Client: An arginine stands out on one helix of this site, close to an isoleucine and an alanine. The target is an RNase III domain-containing protein from Aureobasidium pullulans, and the binder is a nanobody.

Target sequence: MLAPQHQAKVERIEAILHYKTRKPEKAYIWEALQVAGSGHNMIGGRNVPVGNKRLALPGDAVMPVPMIEHWYNQGGALVDWDRVRQHHLSDGNLARVAIATGLTAEINCNPRQIVQPSVRMAANLLEALIGAVWLDSDGDMEAIKTVMFALGFGDVVDPADPEPQNQA

Starting nanobody: QVQLVESGGGLVQAGGSLRLSCAASGFTGEILARGWYRQAPGKQRELVAAIFENGRKYYADFVEGRFTISRGNAKNTVYLQMNSLSVEDTAVYYCATLTMTGSDVLDLYWGQGTQVTVSS

A model of the two together, with the target as the first chain:
């Protein structure tokens, strides 16, 4: 169970993402906030010695899918897909989104790293958060679309269907 | 030429208030975040508050609701309203601005600092 101040960080992230954690412990989103060396190596019964880096892998794999679907449905040319992907999914753009939306303010790292996030750290954070949503939602692509829309990718992602995730 | 100019510091008694201002000019690139840091003698510089491009605000835990960050109408100026000041708030306060140029160059710019001294 997360301490109150850590739970508050996760809740602020949920608000930015327009995503409510579905699993009881909020463990995936909390893991996504960890940079290597944060001092939190055990999360949700899992050993996470490299912080959020493993979680960034599913995020990196999942993020293009709703964008490819949108491109395909619009009848896009192959060369247009390369341009769209490089523009939106570059480390630079992912970092810009993570910083501009305030996601990076919630990173759990040593105090020195909070002062000046790197492009790679900010991009990894965003990917790790997408990965966390993917795992927390048990692979719900509509949840991914909602999150990407909230982060400003609405020009290249179709809106999510209005499906209940768990009625509150 | 990038310039950040702080003002509003000074000597104040415990329980008092101060309002810091920081004017920015000369930036190239996209401003992603603005903020206030502080540094007490012998300590490392620490984040006090930040305001992000989308308007979201962040406060360090030690602020405990006492400070408010805001932007001016033109967004060239950022403010820190500091209330209920205590001796532990004595420090040099620095304005900071984080920018992105091109696709991947992040730069953090600092002002000269303004001294805040809280007497008991």
């Amino acid at each position: 169970m997360l301490a109150p101040q850590h739970q508050a960080k996760v809740e602020r992230i949920e608000a930015i993402l327009h995503y409510k954690t579905r699993k009881p412990e909020k463990a995936y989103i909390w893991e996504a906030l960890q940079v290597a060396g944060s001092g939190h190596n055990m999360i949700g019964g899992r050993n996470v010695p490299v912080g959020n880096k493993r979680l960034a892998l599913p995020g990196d794999a999942v993020m293009p899918v709703p964008m490819i679907e949108h491109w395909y449905n619009q009848g896009g040319a192959l060369v247009d897909w390369d341009r769209v992907r490089q523009h939106h999914l570059s480390d630079g753009n992912l970092a810009r989104v993570a910083i501009a939306t305030g996601l990076t303010a919630e990173i759990n790292c040593n105090p020195r790293q909070i002062v000046q996030p790197s492009v790679r750290m900010a991009a990894n954070l965003l990917e790790a958060l997408i990965g966390a949503v993917w795992l927390d939602s048990d692979g719900d692509m509509e949840a991914i679309k909602t999150v990407m829309f909230a982060l400003g990718f609405g020009d290249v992602v179709d809106p999510a269907d209005p499906e209940p995730q768990n009625q509150a | 030429q990038v310039q950040l100019v702080e003002s509003g510091g000074g000597l104040v008694q415990a329980g008092g208030s101060l309002r810091l201002s920081c004017a920015a000019s000369g930036f190239t690139g996209e401003i992603l975040a603005r903020g206030w840091y502080r540094q007490a003698p012998g300590k490392q510089r620490e984040l006090v508050a930040a305001i992000f491009e989308n308007g979201r605000k962040y406060y360090a835990d030690f602020v405990e609701g006492r400070f408010t960050i805001s932007r001016g109408n033109a967004k060239n100026t950022v403010y820190l309203q500091m209330n209920s000041l205590s001796v532990e708030d004595t420090a040099v306060y620095y304005c900071a601005t984080l920018t992105m140029t091109g696709s991947d160059v992040l730069d953090l710019y600092w002002g000269q600092g303004t001294q805040v001294t809280v007497s008991s």

How do they meet?

Consultant: Everything I say about binding, structures and outcomes alike, comes from computational prediction rather than measurement. Numbering is sequential along each chain, with no antibody scheme.

That arginine is target Arg96, which forms a salt bridge with binder Glu30 and touches binder Leu32 and Met100. Target Ile99 lies against the binder's Leu32, Leu98 and Leu106. CDR2 covers target Ile16, Ala100, Gly102 and Ala105, while CDR3 reaches Val115, Gln116 and Val119. This design is our first template, meaning the best so far, on which each candidate is built and judged.

Client: What does Arg56Tyr do?

Consultant: Binder Arg56, in CDR2, rests against target Ile16. With tyrosine, the candidate ranks higher and becomes the template. Tyr56 keeps that contact, adds target Gly102 and hydrogen-bonds to target Glu106. The ring probably suits this nonpolar patch while placing its hydroxyl by the carboxylate.

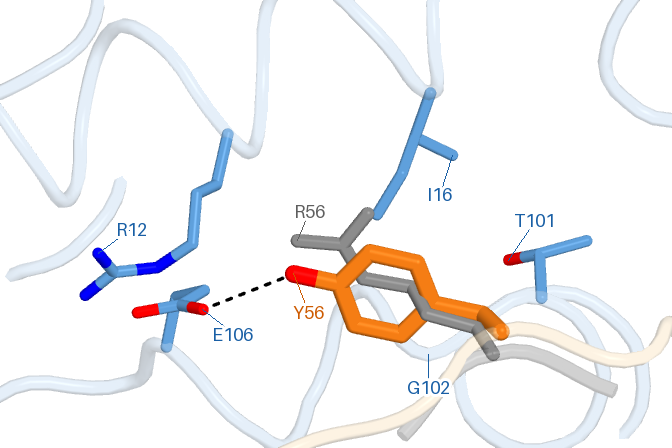
Arg56Tyr, with the old side chain gray, the new one orange, and target Arg12, Ile16, Thr101, Gly102 and Glu106 blue. Each close-up shows one of several predicted models, with close polar atoms joined by dashes; the text counts only contacts that most of the models share.

Client: And Tyr58His, in the same loop?

Consultant: Tyr58 lies against target Ala105 and Glu106. Computed binding is about unchanged, so the template keeps tyrosine. Histidine touches only Ala105, which suggests that a smaller ring can serve and that this Glu106 contact is dispensable.

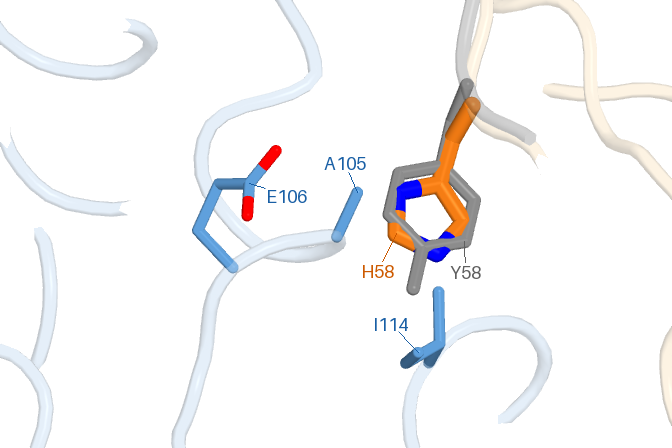
Tyr58His beside target Ala105, Glu106 and Ile114.

Client: What about Met100Ile in CDR3?

Consultant: Binder Met100 leans on target Arg96. This candidate is expected to be a weaker binder. Isoleucine still meets Arg96, and framework Tyr37 gains contact with target Val115, but the backbone hydrogen bond from binder Leu106 to target Gln116 disappears. A branched side chain may fit along the arginine less easily than flexible methionine.

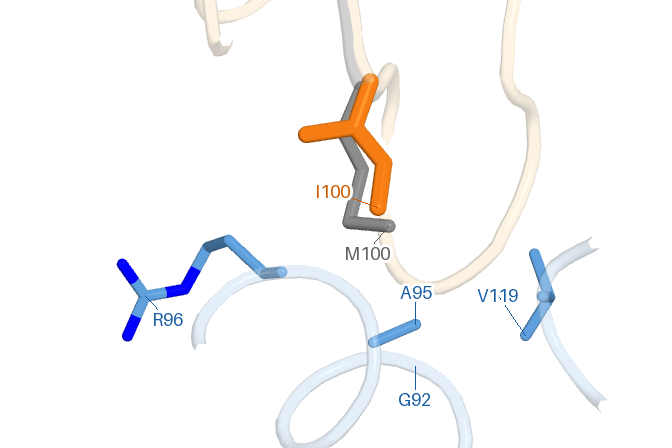
Met100Ile with target Gly92, Ala95, Arg96 and Val119.

Client: How does Leu32Ile fare?

Consultant: Leu32, in CDR1, spans target Arg96 and Ile99. Computed binding goes down sharply. Isoleucine touches Ile99 and Ala100 instead, binder Glu30 stops packing against Arg96, and the Leu106 hydrogen bond is lost. Moving the branch closer to the backbone apparently disturbs the fit around the arginine, even with size unchanged.

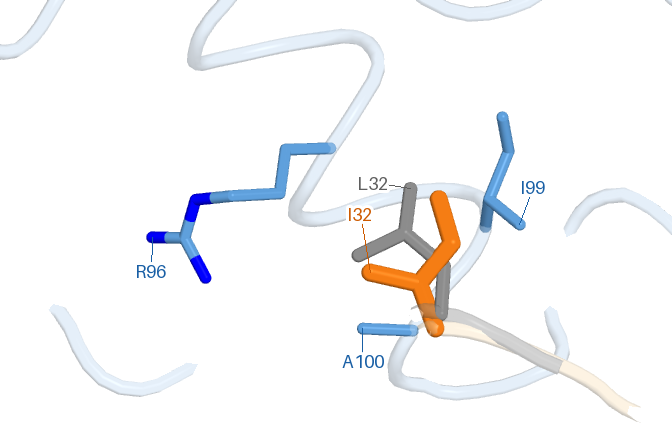
Leu32Ile near target Arg96, Ile99 and Ala100.

Client: What happens with Tyr58Leu?

Consultant: This replaces the ring over target Ala105 and Glu106. The candidate ranks far lower, and no reliable bound arrangement emerges, so there are no contacts to read. Since histidine is tolerated, I infer that the position prefers a flat ring, perhaps one with a polar group.

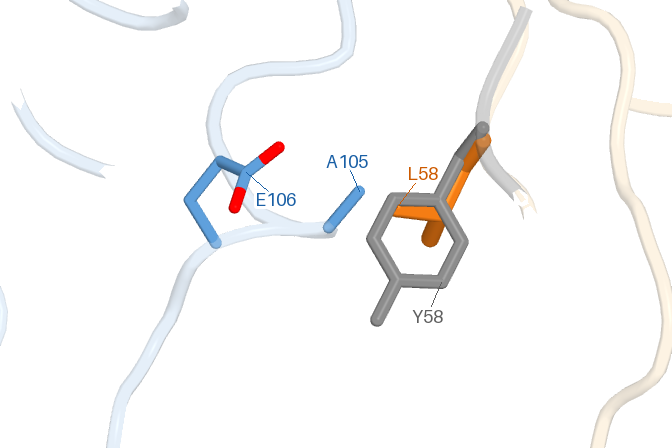
Tyr58Leu laid onto the template's pose, with target Ala105 and Glu106.

Client: And its neighbor, with Lys57Thr?

Consultant: Lys57, in CDR2, has no consistent contact with the target. The swap sends computed binding down. Threonine has no lasting partner there either, so the contacts don't explain the result.

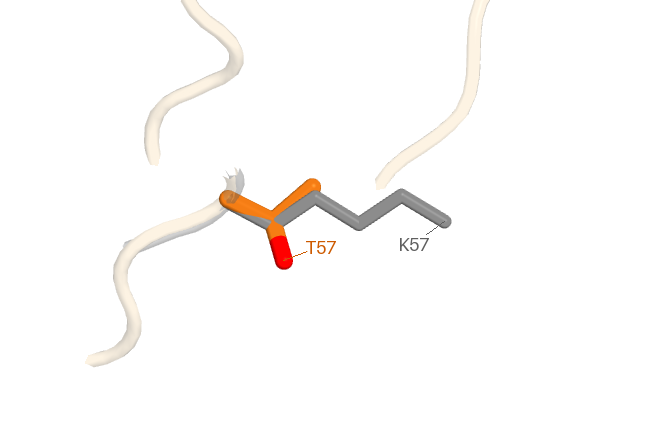
Lys57Thr, with no target residue near enough to draw.

Client: What does Met100Leu give?

Consultant: It replaces the methionine beside target Arg96, and it ranks lower. Like isoleucine, leucine keeps the arginine contact while the Leu106 hydrogen bond goes. Being hydrophobic seems insufficient here, and methionine's unbranched reach may be what fits.

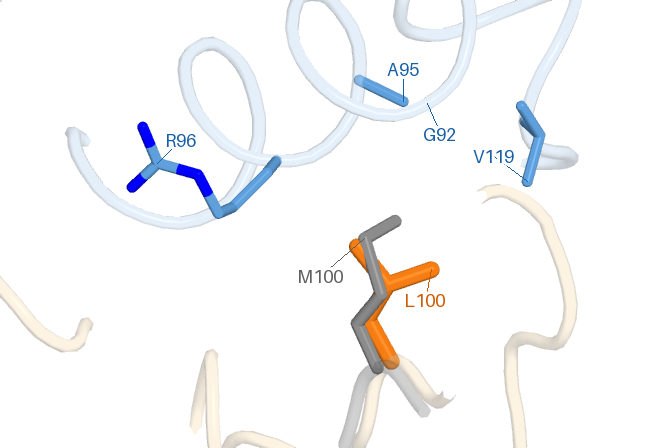
Met100Leu among target Gly92, Ala95, Arg96 and Val119.

Client: How about Leu32Asp?

Consultant: The leucine sits on target Arg96 and Ile99. With aspartate, the nanobody is expected to be a much weaker binder, and its placement on the target is uncertain. An acid might pair with arginine in principle, but here it probably strips nonpolar cover from Ile99 and buries a charge.

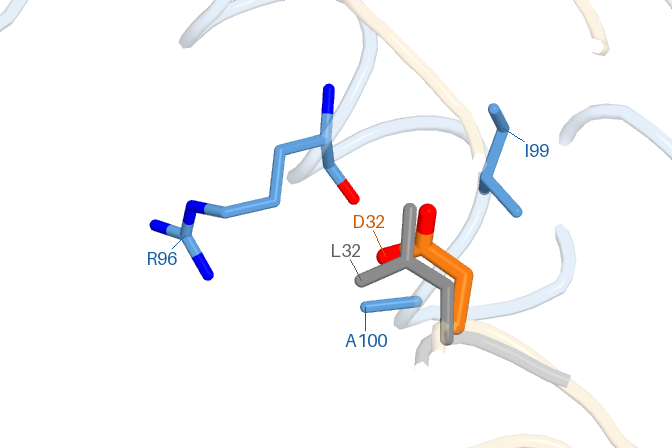
Leu32Asp laid onto the template's pose, with target Arg96, Ile99 and Ala100.

Client: What comes of Tyr56Phe?

Consultant: Binder Tyr56 touches target Ile16 and Gly102 and hydrogen-bonds to Glu106. Computed binding goes down. Phenylalanine retains both packing contacts but cannot make the bond. Because only the hydroxyl differs, this is good evidence that it contributes in the model.

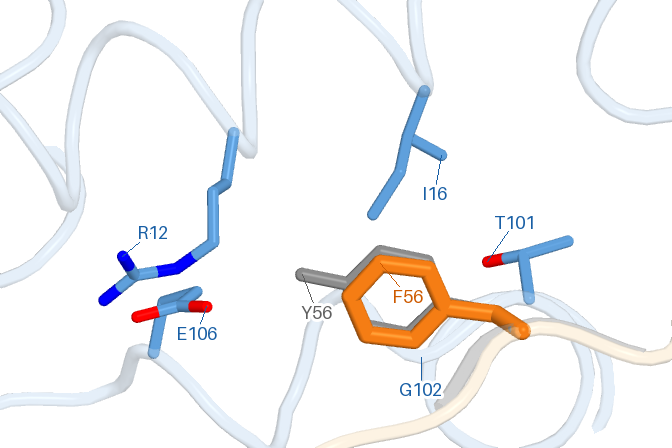
Tyr56Phe with target Arg12, Ile16, Thr101, Gly102 and Glu106.

Client: And Met100Asn?

Consultant: The template's methionine lies along target Arg96. This candidate ranks far lower. Asparagine still touches the arginine, but the nanobody shifts, bringing binder Leu47 against target Pro111, Ile114 and Val115. Binder Tyr58 loses target Glu106, and the Leu106 hydrogen bond breaks. A short polar side chain likely cannot replace methionine's packing, and the new contacts do not compensate.

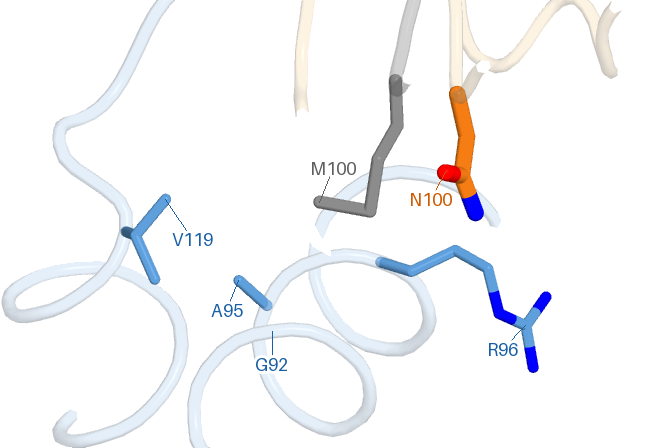
Met100Asn alongside target Gly92, Ala95, Arg96 and Val119.

Client: Further along CDR3, what does Leu108Asp do?

Consultant: Binder Leu108 covers Val115 and Gln116 in a target loop. Computed binding drops steeply, and the prediction settles on no dependable pose. The likely cause is a charge placed against valine, which offers nothing to replace the water a carboxylate must shed.

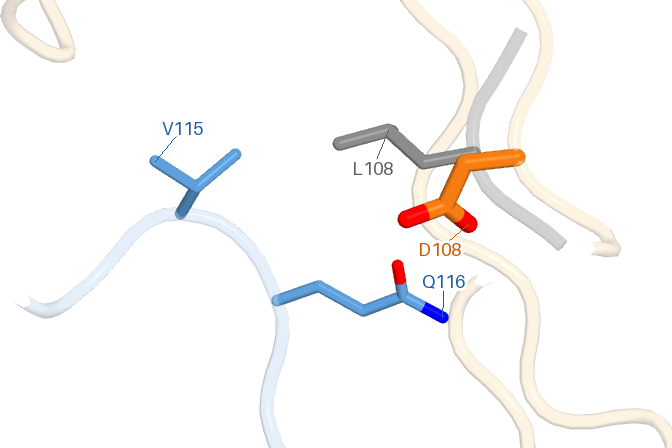
Leu108Asp laid onto the template's pose, with target Val115 and Gln116.

Client: What about Glu53Leu in CDR2?

Consultant: Glu53 sits against target Ala100. The candidate is expected to be a stronger binder, so Leu53 joins Tyr56 in the template. Leucine touches the same alanine, whose methyl group presumably prefers a nonpolar neighbor. The Leu106 hydrogen bond is lost here too, so that loss alone need not lower a candidate's rank.

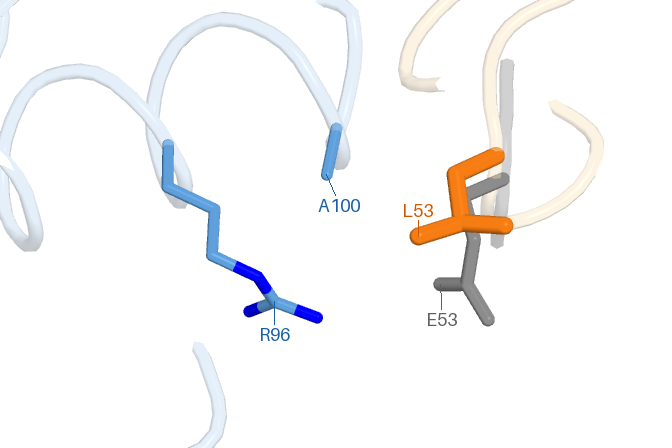
Glu53Leu beside target Arg96 and Ala100.

Client: How does Leu32Tyr compare with that template?

Consultant: Leu32 is the CDR1 contact with target Arg96 and Ile99. Tyrosine ranks far lower, with no trustworthy pose to inspect. Its ring may be too bulky. Alongside the isoleucine and aspartate results, this points to a space closely matched to leucine.

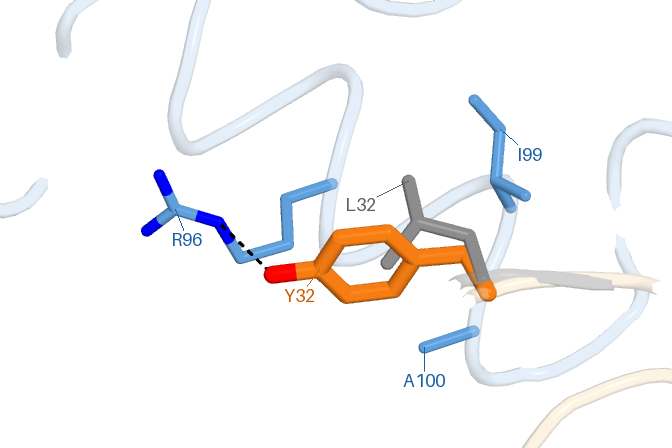
Leu32Tyr with target Arg96, Ile99 and Ala100.

Client: And Leu53Asn?

Consultant: Binder Leu53 rests on target Ala100. Computed binding goes down a long way. Yet asparagine keeps that contact and adds a backbone-to-backbone hydrogen bond with Ala100, while binder Asn54 bonds to the backbone of target Thr101. Nonpolar cover for the alanine seems to be worth more than these added bonds.

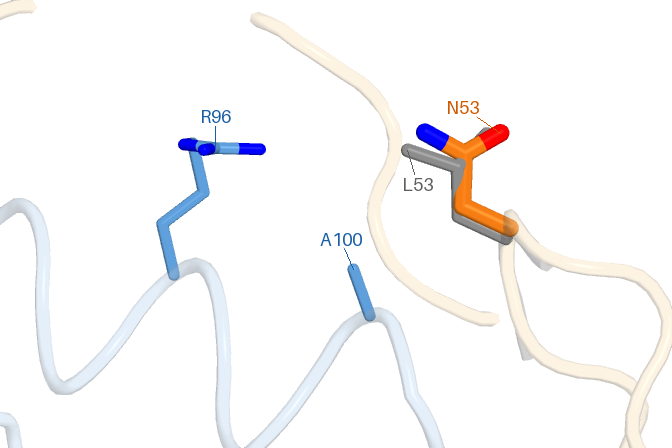
Leu53Asn near target Arg96 and Ala100.

Client: What does Phe52Tyr do?

Consultant: Phe52, in CDR2, lies over target Gly102 and Ala105. The candidate ranks higher, and the swap is kept. Tyrosine holds both contacts and also reaches target Ile99. No new hydrogen bond appears, so the gain may come from fuller packing.

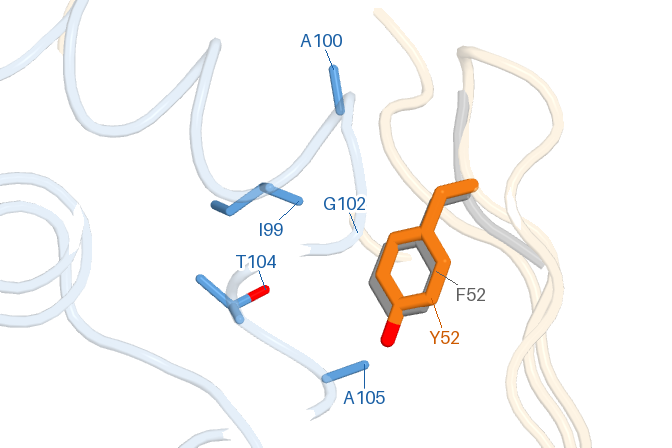
Phe52Tyr with target Ile99, Ala100, Gly102, Thr104 and Ala105.

Client: Which design comes out best overall?

Consultant: The one carrying Phe52Tyr/Glu53Leu/Arg56Tyr, all in CDR2. It ranks far higher than the start, and its interface is predicted with confidence.

Final nanobody: QVQLVESGGGLVQAGGSLRLSCAASGFTGEILARGWYRQAPGKQRELVAAIYLNGYKYYADFVEGRFTISRGNAKNTVYLQMNSLSVEDTAVYYCATLTMTGSDVLDLYWGQGTQVTVSS

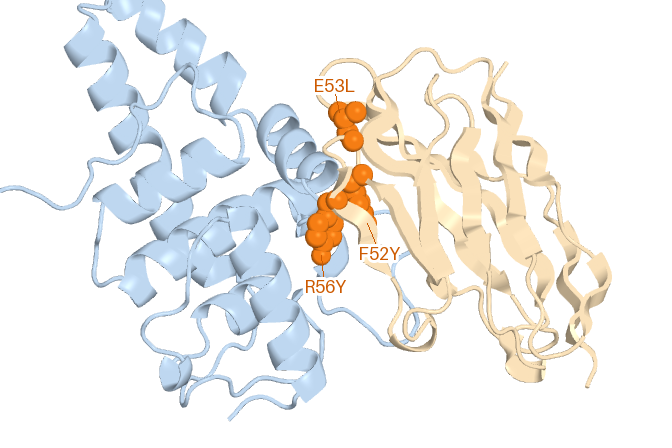
The whole final complex, with the target pale blue, the binder pale orange and side chains that differ from the start as orange spheres.

Client: So what does this target want from a binder?

Consultant: The predictions favor closely fitted nonpolar side chains around target Arg96, Ile99 and Ala100. On the binder, that means leucine at 32 and 53 and flexible methionine at 100, with Glu30 supplying a salt bridge that no swap tests.

They also favor rings in CDR2: Tyr52 over target Ile99, Gly102 and Ala105, Tyr56 on Ile16 with its hydroxyl bonded to Glu106, and tyrosine or histidine at 58 over Ala105. In CDR3, they favor keeping hydrophobic Leu108 against target Val115 and Gln116. Binder Leu98, Leu106 and Trp110 extend the nonpolar face, though their individual worth is untested.

The swaps they disfavor are aspartate at 32 or 108, asparagine at 53 or 100, isoleucine or tyrosine at 32, branched chains at 100, phenylalanine at 56 and leucine at 58. They also prefer Lys57 to threonine, despite its lack of a steady target contact.